The target is an SRPBCC family protein from a Flavobacteriales bacterium.

Target sequence: MNSGSTAKMARRSGDRRAIALNGNNEMKDHVIERRILLPIRQKEAWDFFSTPMNLARITPEDMRFEILTEHPERPIFSGMHITYRVRPLFRVPMTWRTEIREVEAPFAFTDAQINGPFAKWEHEHSFVGTPHGIRVVDRVVYRLPFGMLGRLMHTLVVKSRVEAIFDHREKVLRAIFALK

Starting minibinder sequence: MSELEEIEKFLKEYLKYKDENGDKYAEEYAAKSDDPEEYLRFADVFNKTSRRVVEKKIREIRREMRQ

Folding the sequences together gives this model.
């Protein structure tokens, strides 16, 4: 969309026109954003979410999530690649490789797909202090493969699956941390 | 023209488009993957699933229109 520092903060009136001017029918990005308030401290939230091994604990069991990258107990860093084996859609096992980007400890990081089942998957994590604990914000920008064929299936099937994954994530996080 | 007739027409066009282009999308998807065989399997399941879902929707619409 925008490039350059000043243009990134400018009015968004041109965003729709810029998409049209590119002259393509590229699939529209889908966005899911979820927020959960956990009664924990900033460091505790960071230590949990910056440790790849913990991702398996908050992923639905039917995804059969397995981290293939060595030493998943080590904290993330910018440029780190993580490879998983998972069944994200239709119960089909897939190898998914992502890169950790823009680590700003203890506040934020992004996990972006390098090769995987989606055409695009960028998962931003933010940890915002509040008087009542840490607000964990997950924002995913994603796009299905298969062009036009994927758009209808997103509406009918895939959107609900993605939402259910985050519903599960929220339930488990509340269980892990609510007893504290 | 009823909204149901428009939806049915769209779904049939989707299936035709899928028949004409599905193999191409599957090949492109697998060619760019770390594991082409695995990704072809996913594309095959996607194609079969999408046909089943859309055909069911068409039958439901036709049933509603007869009432």
């Amino acid at each position: 969309m925008n490039s350059g520092s000043t243009a990134k903060m400018a009015r968004r009136s041109g965003d729709r026109r810029a998409i049209a001017l590119n002259g393509n029918n590229e699939m529209k990005d889908h966005v899911i954003e979820r927020r959960i308030l956990l009664p924990i401290r900033q460091k505790e939230a960071w230590d949990f979410f910056s440790t790849p091994m913990n991702l398996a604990r908050i992923t639905p069991e039917d995804m059969r999530f397995e981290i293939l990258t060595e030493h998943p107990e080590r904290p993330i860093f910018s440029g780190m690649h993580i490879t998983y084996r998972v069944r994200p859609l239709f119960r089909v096992p897939m190898t998914w490789r992502t890169e950790i980007r823009e680590v700003e400890a203890p506040f934020a990081f992004t996990d972006a797909q390098i090769n995987g089942p989606f055409a695009k998957w960028e998962h931003e994590h933010s940890f915002v202090g509040t008087p009542h604990g840490i607000r964990v914000v997950d924002r995913v920008v994603y796009r299905l493969p298969f062009g036009m064929l994927g758009r209808l299936m997103h509406t009918l099937v895939v959107k609900s699956r993605v939402e259910a994954i985050f519903d599960h994530r929220e339930k488990v996080l509340r269980a892990i941390f609510a007893l504290k | 023209m009823s909204e149901l007739e428009e939806i049915e027409k769209f779904l049939k066009e989707y299936l035709k488009y899928k028949d004409e282009n599905g193999d191409k999308y599957a090949e492109e998807y697998a060619a760019k993957s770390d594991d082409p065989e695995e990704y072809l399997r996913f594309a095959d399941v996607f194609n079969k699933t999408s046909r089943r879902v859309v055909e069911k929707k068409i039958r439901e619409i036709r049933r509603e229109m007869r009432q």

Every structure and every effect on binding described here comes from computation, not experiment.

## Design 1: Tyr14

Does mutating the binder's Tyr14 to Met weaken or strengthen its grip? It greatly weakens the predicted grip, and the starting design remains the incumbent. On helix 1, Tyr14 rests against the target's Leu149 and Leu152 and hydrogen-bonds to the Leu149 backbone. The Met variant cannot be placed reliably, so the cause is unclear.

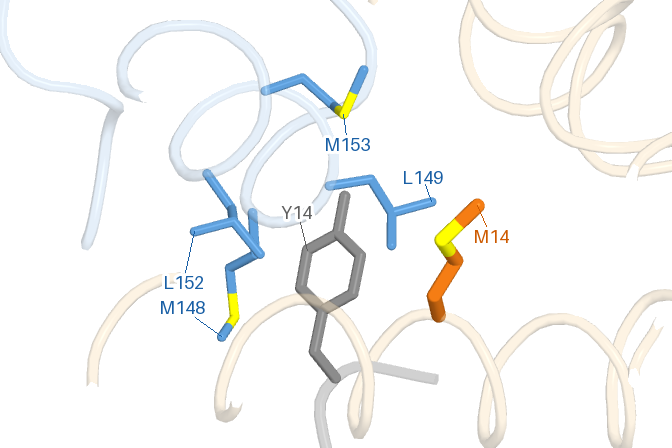
Tyr14 to Met, laid onto the earlier pose, with the old side chain gray, the new one orange and target Met148, Leu149, Leu152 and Met153 blue. Dashes in these pictures mark polar contacts in a single prediction; the discussion ignores those that don't recur across predictions.

## Design 2: Ala26

If only improved binders are worth keeping, does Ala26 to Met qualify? It doesn't; predicted binding goes down. Ala26, on helix 1, just grazes the target's Phe146. Met finds no lasting contact, while binder Phe42 loses target Phe146 and binder Phe46 loses target Gly150. The longer side chain may disturb nearby packing.

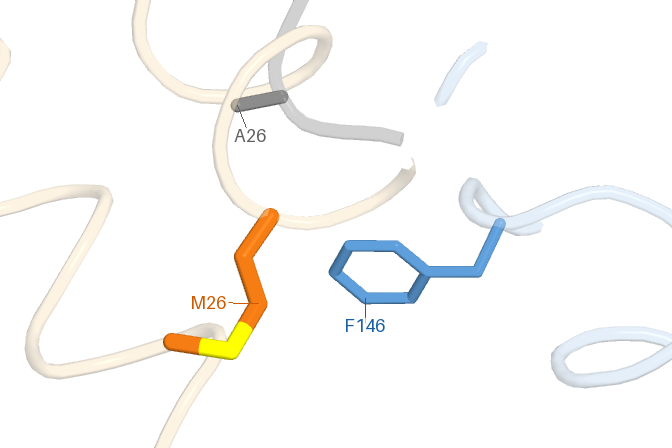
Ala26 to Met, beside target Phe146.

## Design 3: Phe46

How does Phe46 to Ile alter recognition of the target? Predicted recognition worsens sharply. From helix 2, Phe46 reaches the target's Phe90, Phe146, Leu149, Gly150 and Met153. No dependable binding arrangement emerges with Ile, whose shorter, branched side chain probably cannot span this hydrophobic patch.

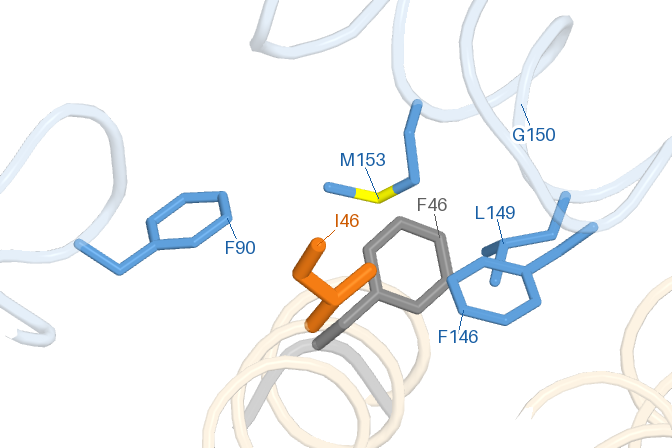
Phe46 to Ile, among target Phe90, Phe146, Leu149, Gly150 and Met153.

## Design 4: Tyr25

What does Tyr25 to Leu do to binding? It boosts predicted binding, and this design becomes the incumbent. Like Tyr, Leu lies against the target's Phe146 and Leu149 from helix 1. Binder Tyr14 now also touches target Met148, and binder Tyr39 hydrogen-bonds to target Asn115. A compact hydrophobic side chain may let the helices settle better.

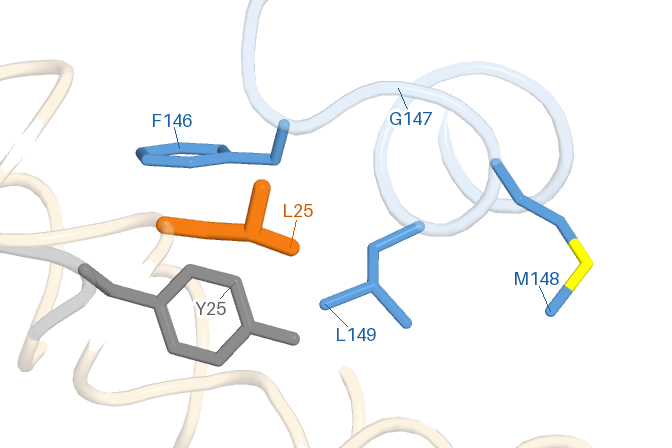
Tyr25 to Leu, beside target Phe146, Gly147, Met148 and Leu149.

## Design 5: Tyr17

Does the Tyr17 to Arg variant gain or lose affinity against the incumbent? It loses predicted affinity. Tyr17, on helix 1, covers the target's Met148 and Leu149, whereas Arg holds on to neither. Binder Tyr14 also loses its hydrogen bond to target Leu149. A flexible, charged side chain seems a poor match for this greasy surface.

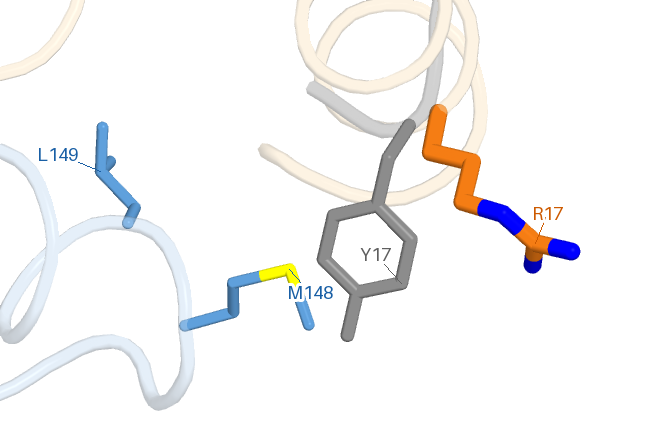
Tyr17 to Arg, near target Met148 and Leu149.

## Design 6: Lys18

Does Lys18 to Leu loosen or tighten the binder's hold? It tightens the modelled hold, and the mutation joins Leu25 in the incumbent. Both side chains touch the target's Leu149 from helix 1, but Leu does so without bringing a charge to a nonpolar surface, which likely helps. Binder Tyr29 also moves its hydrogen bond from the backbone of target Pro117 to that of Phe146.

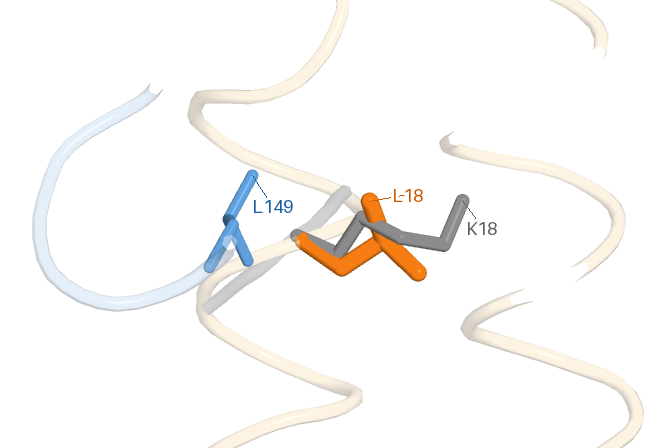
Lys18 to Leu, beside target Leu149.

## Design 7: Glu3 and Ala26

Does Glu3 to Trp with Ala26 to Phe qualify as an improvement? No; computed binding falls. Both sit on helix 1, where neither Glu3 nor Trp3 keeps a target contact. Phe26 leans on the target's Phe146, but binder Leu25 loses target Leu149 and binder Tyr29 loses its bond to Phe146. Crowding at position 26 is plausible, though the two mutations cannot be separated.

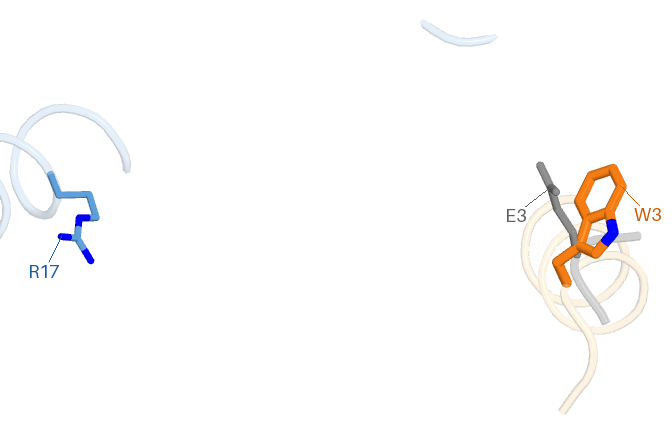
Glu3 to Trp, near target Arg17.

## Design 8: Phe10 and Tyr29

How do Phe10 to Tyr and Tyr29 to Arg, both on helix 1, affect recognition? Predicted recognition is essentially unchanged, so the incumbent stays. Tyr10 keeps the target's Leu152 and adds Met148. Arg29 still lies against target Pro145 and Phe146, but hydrogen-bonds to the backbone of Phe118 instead of Phe146. Binder Leu25 loses target Leu149, so gains and losses may cancel.

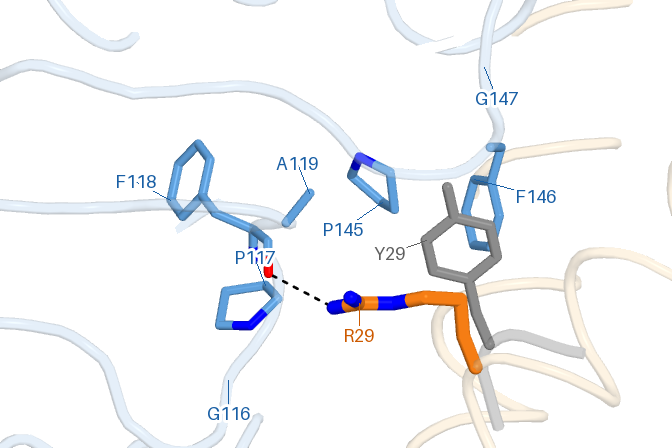
Tyr29 to Arg, near target Pro117, Phe118, Pro145 and Phe146.

## Design 9: Ile7 and Ala26

What happens to binding with Ile7 to Asp and Ala26 to Asp? Predicted binding erodes severely. In the incumbent, Ile7 has no regular target partner and Ala26 only brushes target Phe146. The variant gives no trustworthy complex. Asp is a poor helix former and costly to bury, so either mutation could unsettle helix 1.

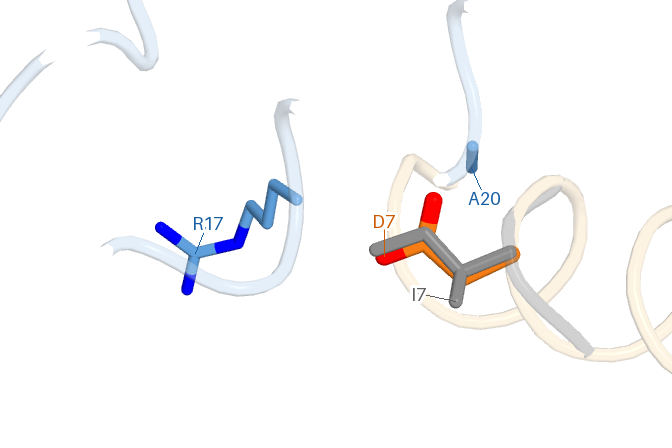
Ile7 to Asp, laid onto the earlier pose, near target Arg17 and Ala20.

## Design 10: Ala43 and Phe46

Is affinity gained or lost with Ala43 to Lys and Phe46 to Met? A great deal of predicted affinity is lost. Both helix 2 residues touch the target's Phe146, and Phe46 also meets Phe90, Leu149 and Met153. The variant's placement is too uncertain to show new contacts. Adding a charge to this hydrophobic patch, removing the ring, or both could be responsible.

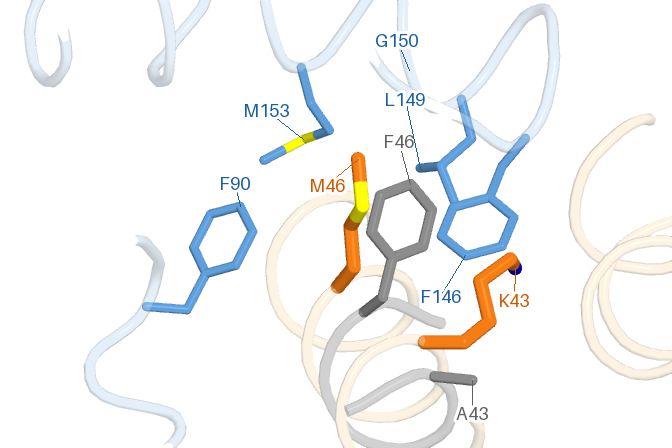
Ala43 to Lys and Phe46 to Met, among target Phe90, Phe146, Leu149 and Met153.

## Design 11: Leu25

Does Leu25 to Phe weaken or strengthen the grip? It weakens the computed grip, so Leu stays. Phe touches the same target residues, Phe146 and Leu149, but binder Tyr29 shifts its hydrogen bond back to target Pro117, and binder Tyr39 loses Phe146. Since Leu also outperforms Tyr here, a ring may be too bulky.

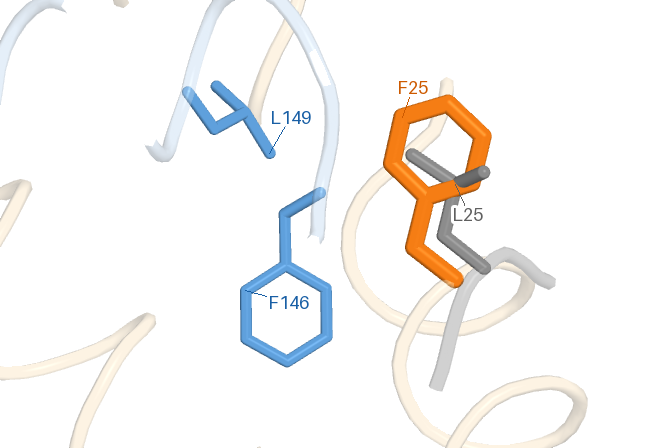
Leu25 to Phe, beside target Phe146 and Leu149.

## Design 12: Leu11 and Asn47

Does Leu11 to Tyr with Asn47 to Phe earn a place among improved binders? It does; predicted binding goes up, and both mutations enter the incumbent. On helix 1, Leu11 hardly reaches the target's Leu152, whereas Tyr rests on it and hydrogen-bonds to target Asp15. On helix 2, Asn47 only skims target Leu149, whereas Phe packs against Leu149 and Phe146. Binder Ile7 also gains target Asp15 and Ile19. The rings appear to fill unused space, but their separate contributions are unknown.

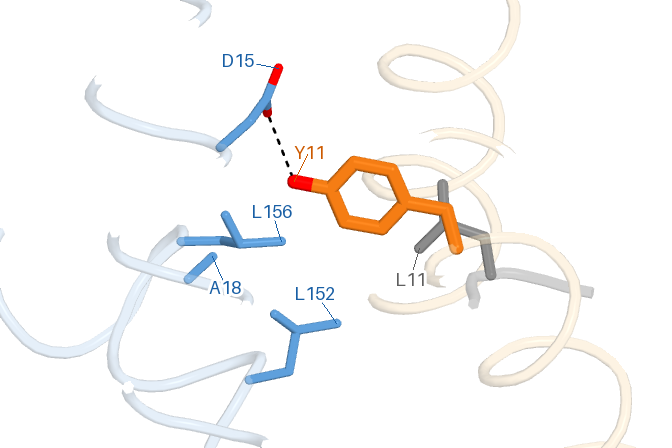
Leu11 to Tyr, near target Asp15, Ala18, Leu152 and Leu156.

## Design 13: Asp34

How does Asp34 to Glu change recognition? Modelled recognition stays about the same, and Asp is retained. In the loop between the helices, either acid forms a salt bridge with the target's Arg97 and a hydrogen bond from its backbone to target Asn115. The loop seems to accommodate the extra length.

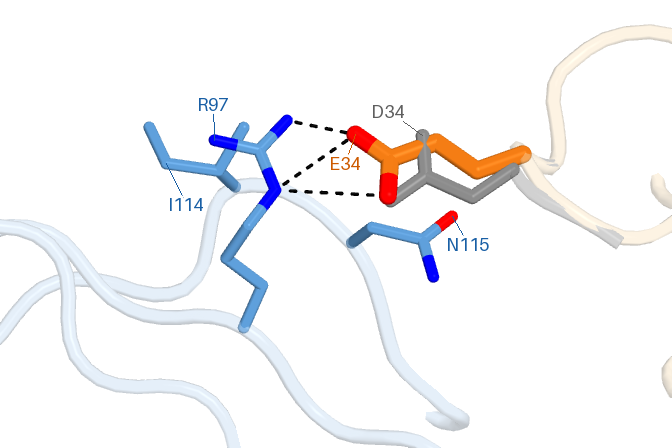
Asp34 to Glu, near target Arg97, Ile114 and Asn115.

## Design 14: Tyr17 and Leu25

What do Tyr17 to Val and Leu25 to Lys do to binding? Together they erode predicted binding. Val17 keeps the target's Leu149 but not Met148. Lys25 gives up Leu149 for target Phe146 and a salt bridge with target Glu26, while binder Lys57 loses its salt bridge with target Asp15. Thinner hydrophobic cover may outweigh the new charge pair, though neither mutation is isolated.

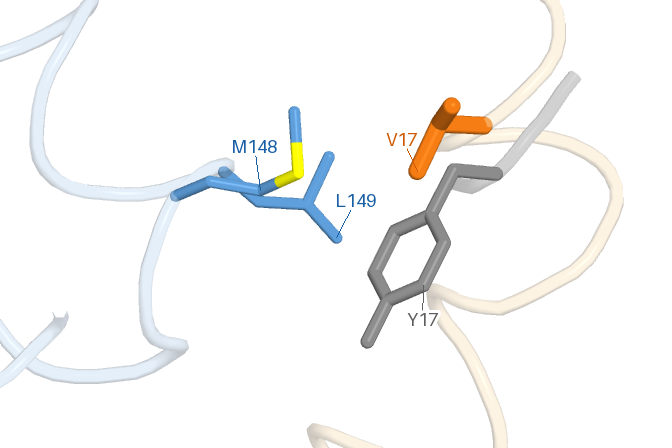
Tyr17 to Val, beside target Met148 and Leu149.

## Design 15: Tyr14

Does the Tyr14 to Asn variant gain or lose affinity? Neither, by prediction, and the incumbent keeps Tyr. Asn retains the target's Leu152 but gives up Met148 and Leu149, including the backbone hydrogen bond. Binder Phe46 and Ser50 pick up target Leu149, perhaps compensating. The ring thus looks dispensable in this incumbent.

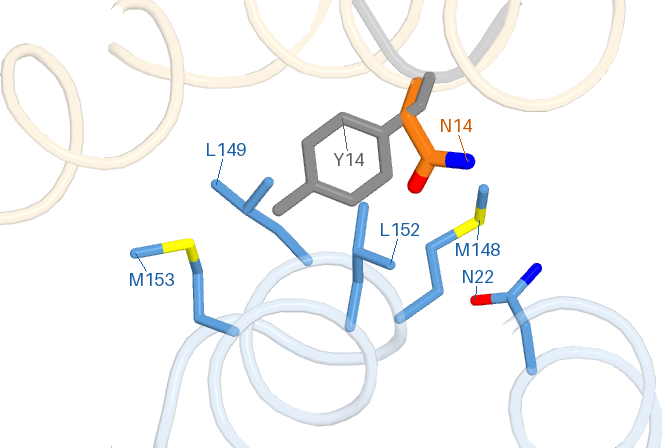
Tyr14 to Asn, near target Asn22, Met148, Leu149, Leu152 and Met153.

## Design 16: Asp34

Does Asp34 to Asn loosen or tighten the grip? Neither; the predicted grip is essentially unchanged, and Asp stays. Neutral Asn loses the salt bridge with the target's Arg97 but keeps the backbone hydrogen bond and packing with target Asn115. The charge apparently adds little.

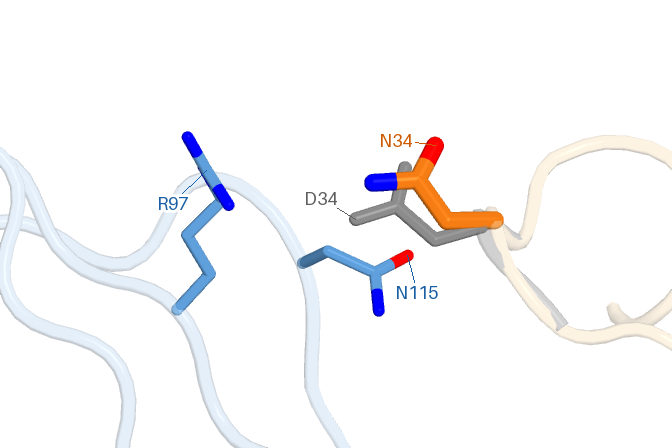
Asp34 to Asn, near target Arg97 and Asn115.

## Design 17: Tyr14

Does Tyr14 to His qualify as an improvement? It doesn't; predicted binding is flat, and Tyr stays. His touches the target's Leu149 and Leu152 but lacks the Met148 contact and the hydrogen bond. The contacts do not explain why His and Asn are tolerated while Met, tried in the starting design, fares so badly.

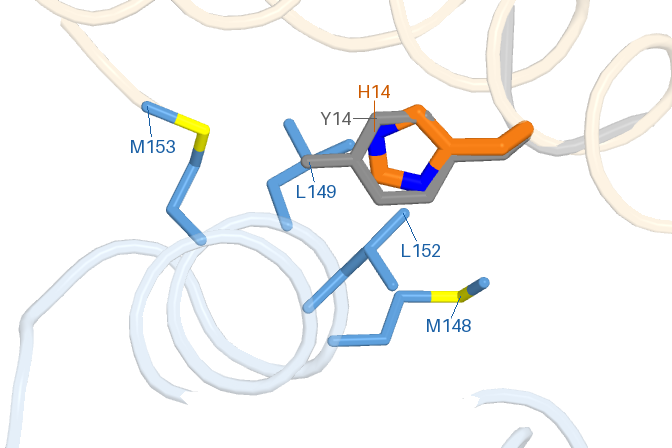
Tyr14 to His, near target Met148, Leu149, Leu152 and Met153.

## What the predictions favor

The best design overall is design 12, carrying Leu11 to Tyr, Lys18 to Leu, Tyr25 to Leu and Asn47 to Phe. It is predicted to bind far better than the starting design, with a confidently modelled interface.

Final sequence: MSELEEIEKFYKEYLKYLDENGDKLAEEYAAKSDDPEEYLRFADVFFKTSRRVVEKKIREIRREMRQ

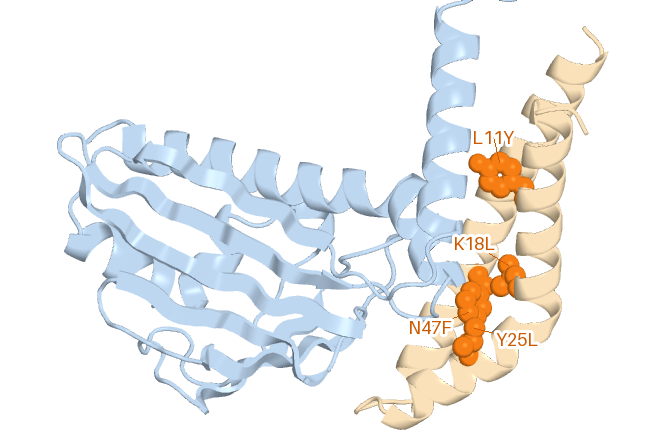
The final complex, with the target pale blue, the binder pale orange and the side chains that differ from the start as orange spheres.

The predictions favor hydrophobic cover over the target's Phe146, Met148, Leu149, Leu152 and Met153. On the binder, that means Phe at 46, Tyr at 17 and Leu at 18 and 25, with Tyr11 and Phe47 favored as a pair. Binder Phe42, Val45 and Val53 extend the cover toward target Leu89, Val92 and Leu156, though they are never varied.

Polar contacts line the edges, including binder Tyr11 with target Asp15 and binder Glu38 with target Arg85 and Thr95. Binder position 34 accepts Asp, Glu or Asn, and position 14 accepts Tyr, His or Asn in the final background.

The predictions argue against replacing the binder's Phe46, enlarging Ala26, placing a ring at 25 or using Met at 14. They also discourage charge facing the hydrophobic patch, at 17 and 18 and, on the weaker evidence of paired mutations, at 25, 26 and 43.